# Nanobody substitutions against an Eggerthella C_GCAxxG_C_C family protein

The target is a C_GCAxxG_C_C family protein from Eggerthella, possibly a single domain of it.

Target sequence: MGDKAKEAVRLYAKGCTCAQSVLVPFADELGLDEDAALKLAEGYGGGFAATQEMCGAMVSATAIVSHRYSTGVPGDLEGRAVVFGKVRAALGEFEQKYHGVTCFDVLKGERPVPFKCAEKVKDAALIVEKMQKESDAATA

Starting nanobody, numbered sequentially rather than by an antibody scheme: QVQLQESGGGLVQPGGSLRLSCAASGDTSDLVFMGWYRQSPGKQRELVATINLNLGTYHVYSVKGRFTISRENAKNAWYLQMNSLKPEDTGVYYCHAEDLDVEESWGQGTQVTVSS

This is the structural model for those sequences.
Amino acid sequence: MGDKAKEAVRLYAKGCTCAQSVLVPFADELGLDEDAALKLAEGYGGGFAATQEMCGAMVSATAIVSHRYSTGVPGDLEGRAVVFGKVRAALGEFEQKYHGVTCFDVLKGERPVPFKCAEKVKDAALIVEKMQKESDAATA
Amino acid sequence: QVQLQESGGGLVQPGGSLRLSCAASGDTSDLVFMGWYRQSPGKQRELVATINLNLGTYHVYSVKGRFTISRENAKNAWYLQMNSLKPEDTGVYYCHAEDLDVEESWGQGTQVTVSS
Repeated sequence: MGDKAKEAVRLYAKGCTCAQSVLVPFADELGLDEDAALKLAEGYGGGFAATQEMCGAMVSATAIVSHRYSTGVPGDLEGRAVVFGKVRAALGEFEQKYHGVTCFDVLKGERPVPFKCAEKVKDAALIVEKMQKESDAATA
Repeated sequence: QVQLQESGGGLVQPGGSLRLSCAASGDTSDLVFMGWYRQSPGKQRELVATINLNLGTYHVYSVKGRFTISRENAKNAWYLQMNSLKPEDTGVYYCHAEDLDVEESWGQGTQVTVSS
């Protein structure tokens, strides 16, 4: 398991939301200190403030993928297609294992509780690390 | 490897109390969640309570207010204080742990029987 995925699990075990847990290990890459990353991500926990919408771990994974691969140019449709493709691939991998991408679906209708998503946190971080490793190898 | 050993189960009358103990041995430094599950006859194993690295606790609704999970870091041990026991609490109680790789460890189980 990669170093970012282990850090994500440790943060989750220390009480971070699933979203904080995935985002914080990548804070340096995002140009954020830890405090800023924690504050930015907290509200996405429990699928947007425990409403069980989109999985908060995958929200953070998406933010990391977007930051890494976006050109940052509004209206760059070719660049956007690359980002959307990578995000859809990440969501597809997650959905293949958990049969859904919402907090509701991945918890099989159970309420979010502070320990149940360690594997989702791990997997979201692993998906990002794998994607970055593969893209770095392709440009070397 | 992590090995888990439960103790403290037994027979008790309704309204009584028991304290379960879990001792962990082996490579315990990476444990991040520690908890208790139970399995009643004819049912699936279910979560009872869990405690995290910052001593934050969660208890399922059916035991909230009656059971209390706690942890003793120096002894690699965690406990389940069970008060106001009911016949529906009867079952085999398993201690459970997860590590940083999200790998699970389970004890062998200890029987708790609540009956007059």

Every structure and outcome here was computed, and none rests on a binding measurement.

## CDR3 at the target's N-terminal helix

Round 1 made L100V in CDR3, where the leucine had rested against the target's V9 and R10. Predicted binding was stronger, and this design became the running best. The valine kept both neighbors and added target K6, while binder Y58 picked up target F115. A shorter, branched side chain may sit more snugly against this helix.

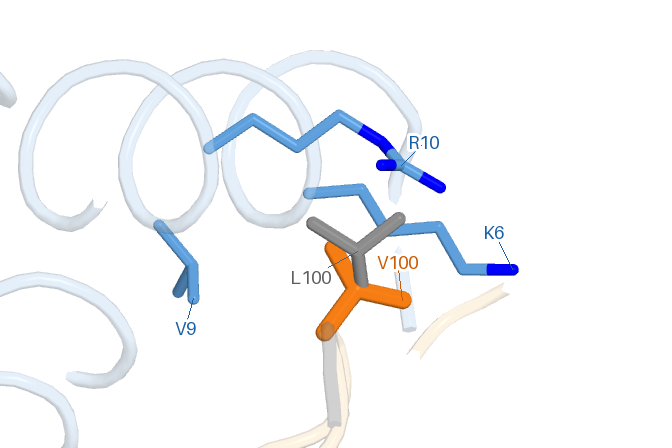
L100V beside target K6, V9 and R10, with the old side chain in gray, the new one in orange and target residues in blue. In every panel, a dashed line is a polar contact in that particular model; a bond that most other predictions lack is treated as absent in the text.

## CDR1 and CDR2 around target A13, K14 and F115

Round 2 tried N54F in CDR2. The asparagine had touched target K14 and hydrogen-bonded to its backbone. The variant underperformed badly in silico. No reliable binding mode emerged, so its contacts could not be read, but a phenylalanine side chain cannot make that hydrogen bond.

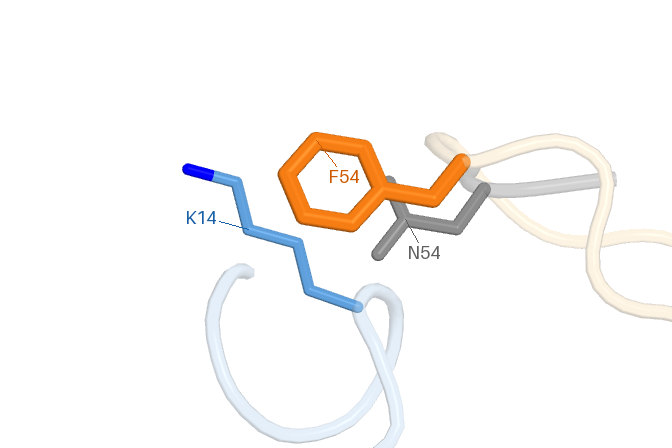
N54F with target K14.

Round 3 made V32L in CDR1, replacing a valine that lay against target A13. Predicted binding was weaker. The leucine also reached target V9 and R10, but binder N52 lost its contact and backbone hydrogen bond with A13, and it replaced binder L47 against target F115. The extra bulk probably nudged CDR2 out of position.

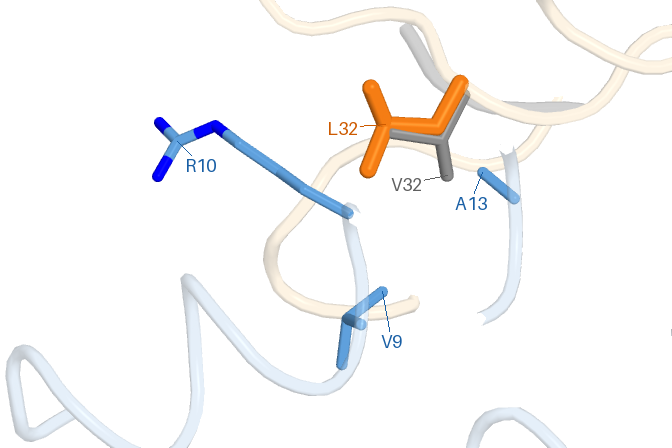
V32L with target V9, R10 and A13.

In round 4, N52Q lengthened a CDR2 asparagine that, in the running best, touched target A13 and hydrogen-bonded to its backbone. This was predicted to diminish binding sharply. The glutamine still touched A13 but made no hydrogen bond, suggesting that one more methylene carried the amide out of register.

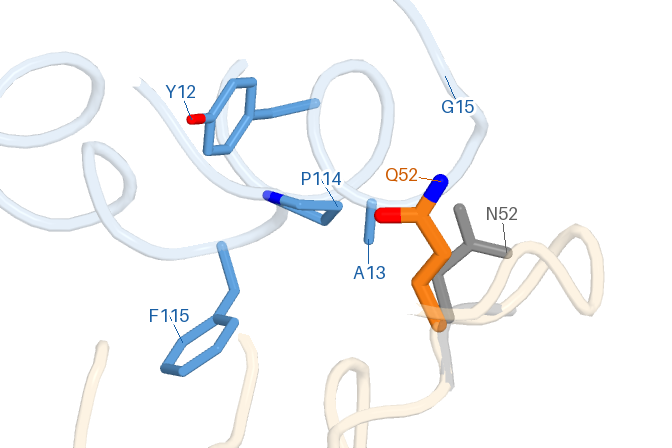
N52Q with target Y12, A13, G15, P114 and F115.

Round 5 tested F33L in CDR1, where the ring had nestled among target Y12, A13 and F115. The design underperformed the running best in silico. The leucine held only F115, and binder L47, T50 and Y58 all lost that residue, although binder V32 and E98 gained it. The phenyl ring seemed to bridge the target's helix and loop in a way leucine could not.

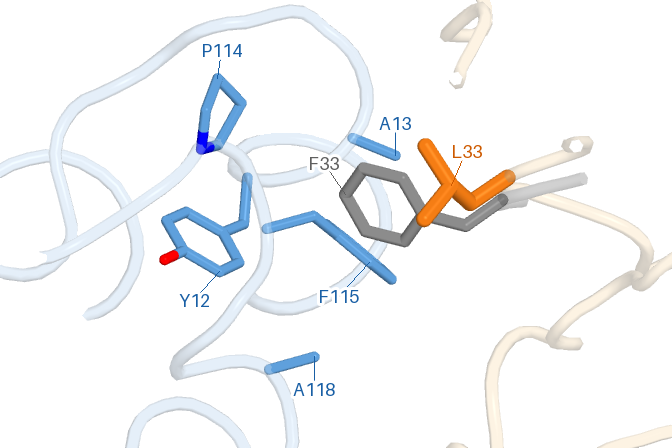
F33L with target Y12, A13, P114, F115 and A118.

## CDR2 and CDR3, with a return to CDR1

Round 6 combined N54R/D101E. Binder N54 had hydrogen-bonded to the backbone of target K14, and D101 in CDR3 had touched target M1. Predicted binding was much weaker. E101 kept M1 and formed a salt bridge with target K6, but R54 touched K14 without the hydrogen bond, and binder Y58 lost target F115. The missing bond and a positive charge beside a lysine were plausible causes, though the pairing prevented a firm assignment.

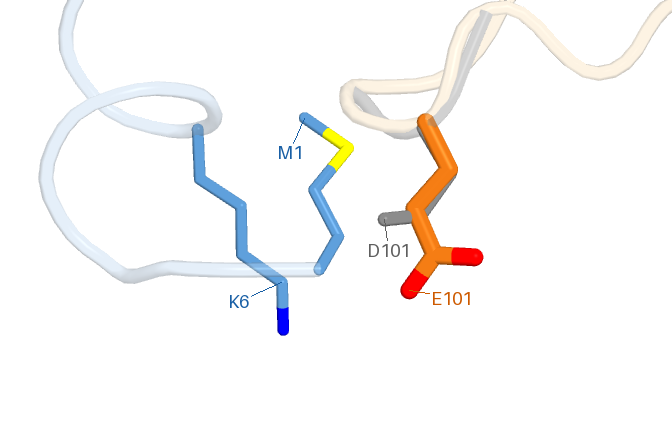
D101E with target M1 and K6.

Round 7 made N54Y alone, again replacing the asparagine bonded to the target's K14 backbone. The variant fell far behind the running best in silico. The tyrosine touched K14 without hydrogen-bonding to it, binder L53 lost K14, and binder V100 lost target V9. Its hydroxyl probably sat too far out to stand in for the short amide.

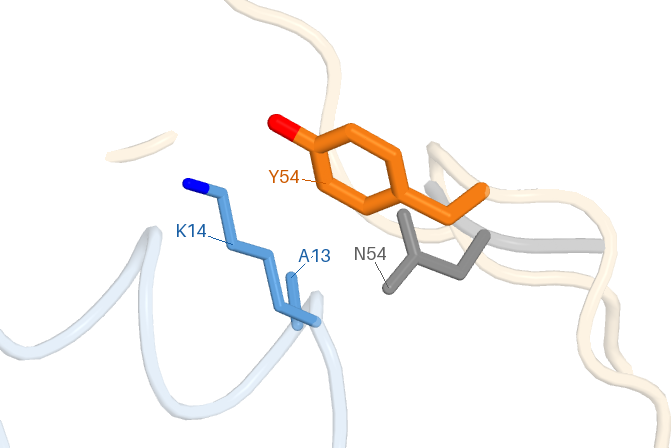
N54Y with target A13 and K14.

Round 8 paired F33L/N54W, exchanging both the ring that touched target Y12, A13 and F115 and the amide bonded to target K14. Together they were predicted to diminish binding greatly. L33 retained only F115, and W54 lay against A13 and K14 with no hydrogen bond. Binder L53 lost its backbone hydrogen bond to A13, N52 lost its packing there, and L47 left F115. Both positions had been sensitive on their own, so both substitutions may have contributed.

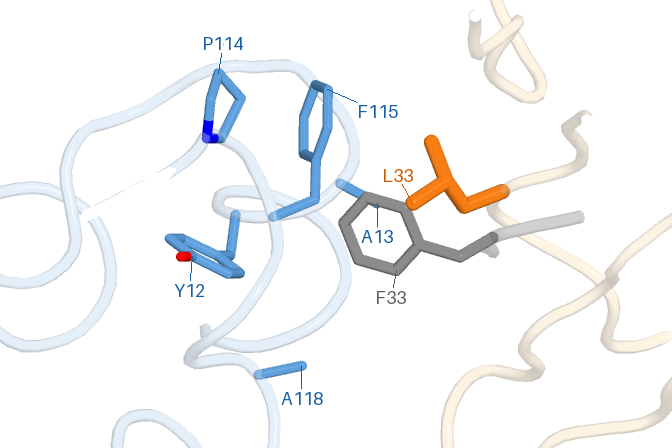
F33L with target Y12, A13, P114, F115 and A118.

Round 9 introduced Y58N/V102I. The CDR2 tyrosine had covered target V113 and F115, and the CDR3 valine had sat among target V9, A118, E119 and K122. Predicted binding came out far weaker. I102 kept the same neighbors, whereas N58 touched only target P114 and binder L47 lost F115. Removing an aromatic ring from a hydrophobic loop looked the likelier cause, but neither substitution was tested alone.

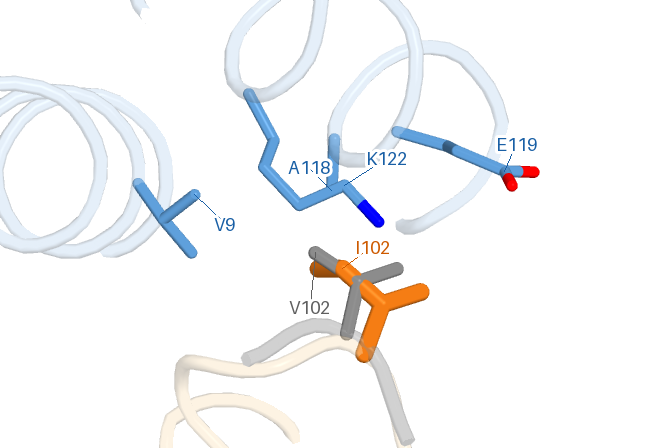
V102I with target V9, A118, E119 and K122.

## The CDR2 loop and the residues facing target F115

Round 10 tried L53S. The leucine had leaned on target A13 and K14, while its main chain hydrogen-bonded to that of A13. The design underperformed by a wide margin in silico. Serine preserved the hydrogen bond but lost the packing, and binder N52 replaced L47 against target F115. The nonpolar side chain therefore appeared to matter in its own right.

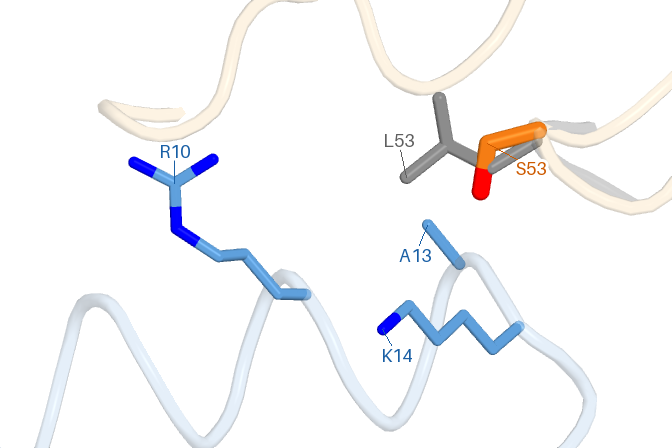
L53S with target R10, A13 and K14.

Round 11 made N52L, swapping the amide bonded to the target's A13 backbone for a hydrocarbon of similar size. Predicted binding weakened steeply. Like glutamine, leucine touched A13 without the hydrogen bond, which suggested that this site needed both the polarity and the reach of asparagine.

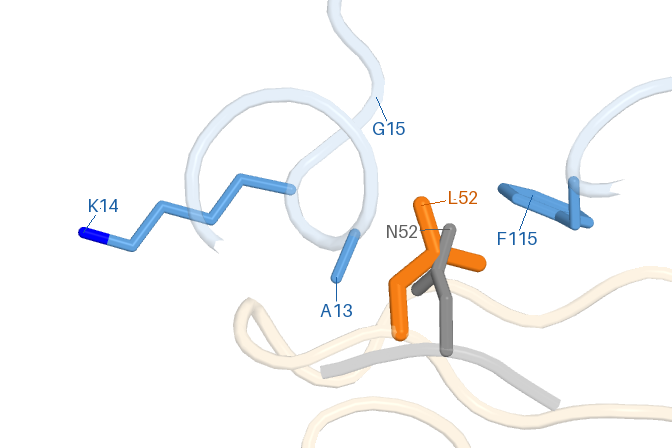
N52L with target A13, K14, G15 and F115.

In round 12, F33R replaced the ring lying among target Y12, A13 and F115. A large drop in binding was predicted. Arginine touched only F115, and binder L47, T50 and Y58 lost that residue, as they had with F33L. A flexible, charged side chain was probably a poor match for this nonpolar patch.

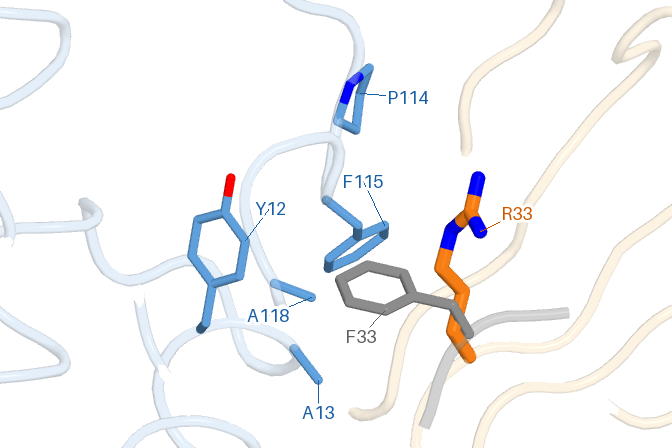
F33R with target Y12, A13, P114, F115 and A118.

Round 13 tested T50M in CDR2, where the threonine had touched target F115. The variant outperformed the running best in silico and took its place. Methionine stayed on F115, which gained binder N52 as a neighbor and lost L47. A longer, flexible, nonpolar side chain may mold better to the aromatic ring.

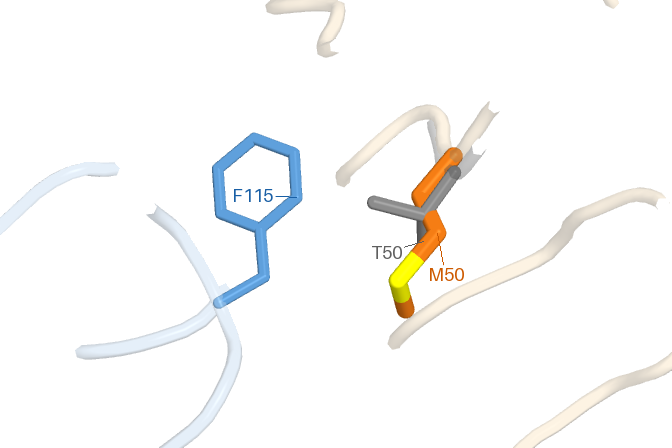
T50M with target F115.

## The CDR3 edge and CDR1 position 33

Round 14 combined D99Y/D101E in CDR3. D99 had only grazed target V9, and D101 had touched target M1. The pair was predicted to boost binding, and both were carried into the running best. Y99 made no persistent contact with the target, and E101 touched M1 without the K6 salt bridge seen in round 6. The contacts did not explain the gain, and neither substitution could be credited alone.

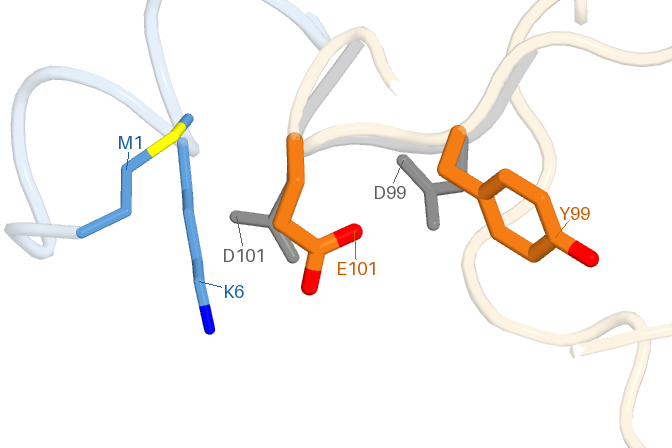
D99Y/D101E with target M1 and K6.

Round 15 made F33W/N52D. Binder F33 had touched target Y12, A13 and F115, while N52 had touched A13 and F115 and hydrogen-bonded to the A13 backbone. Predicted binding was much weaker. W33 kept the old neighbors and added target A118, and binder L47 regained F115, but D52 lost both F115 and the hydrogen bond. A carboxylate cannot donate to a backbone carbonyl, which may have accounted for part of the drop.

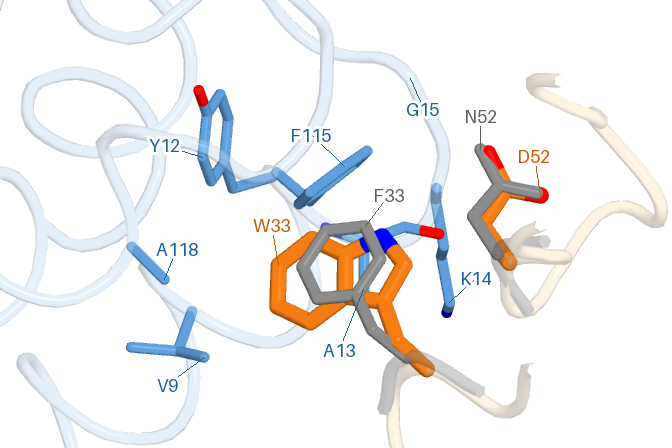
F33W/N52D with target V9, Y12, A13, K14, G15, F115 and A118.

Round 16 isolated F33W, enlarging the ring that sat among target Y12, A13 and F115. It underperformed heavily in silico. Tryptophan kept those neighbors and binder L47 regained F115, but binder N52, Y58 and V100 lost target F115, P114 and R10, respectively. The larger ring probably pushed the surrounding interface apart, so N52D was not needed to explain the previous result.

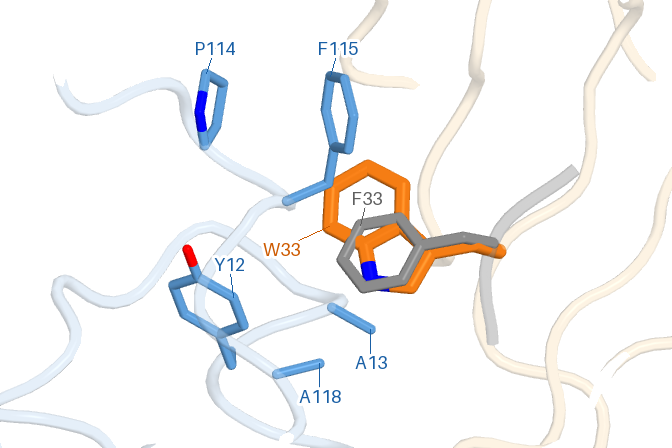
F33W with target Y12, A13, P114, F115 and A118.

## The complete interface

The best design overall came from round 14 and carried T50M/D99Y/L100V/D101E. Its predicted binding was far stronger than that of the starting nanobody, and its interface was modelled with confidence, including a salt bridge between binder D30 and target R10.

Final sequence: QVQLQESGGGLVQPGGSLRLSCAASGDTSDLVFMGWYRQSPGKQRELVAMINLNLGTYHVYSVKGRFTISRENAKNAWYLQMNSLKPEDTGVYYCHAEYVEVEESWGQGTQVTVSS

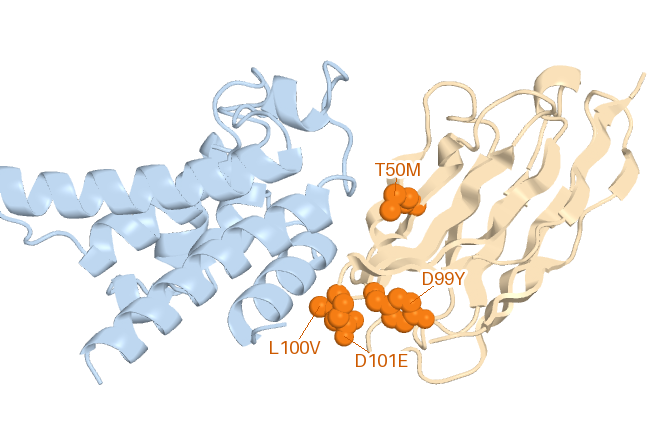
The final complex, with the target in pale blue, the binder in pale orange and side chains that differ from the start as orange spheres.

## What this target wants from a binder

The predictions favored a close fit to the target's A13 and K14, where a helix ends and its backbone is available for hydrogen bonding. Binder N52 and N54 supplied short amides, and L53 added nonpolar packing and a main-chain bond. Every design that replaced one of these residues scored far worse.

Around target Y12 and V113 to F115, the predictions favored hydrophobic side chains of the right shape: phenylalanine at binder position 33, methionine at 50 and probably tyrosine at 58. Compact valines were preferred to leucine at 32 and 100. V102 covered target A118, E119 and K122, though its own preference remained unresolved, and Y99 and E101 were supported only as a pair.

The predictions argued against bulky residues at 54, a small polar residue at 53, loss of the hydrogen bond at 52, and leucine, arginine or tryptophan at 33. Extra contacts, even a new salt bridge, did not make up for disturbing the modelled hydrogen bonds to A13 and K14.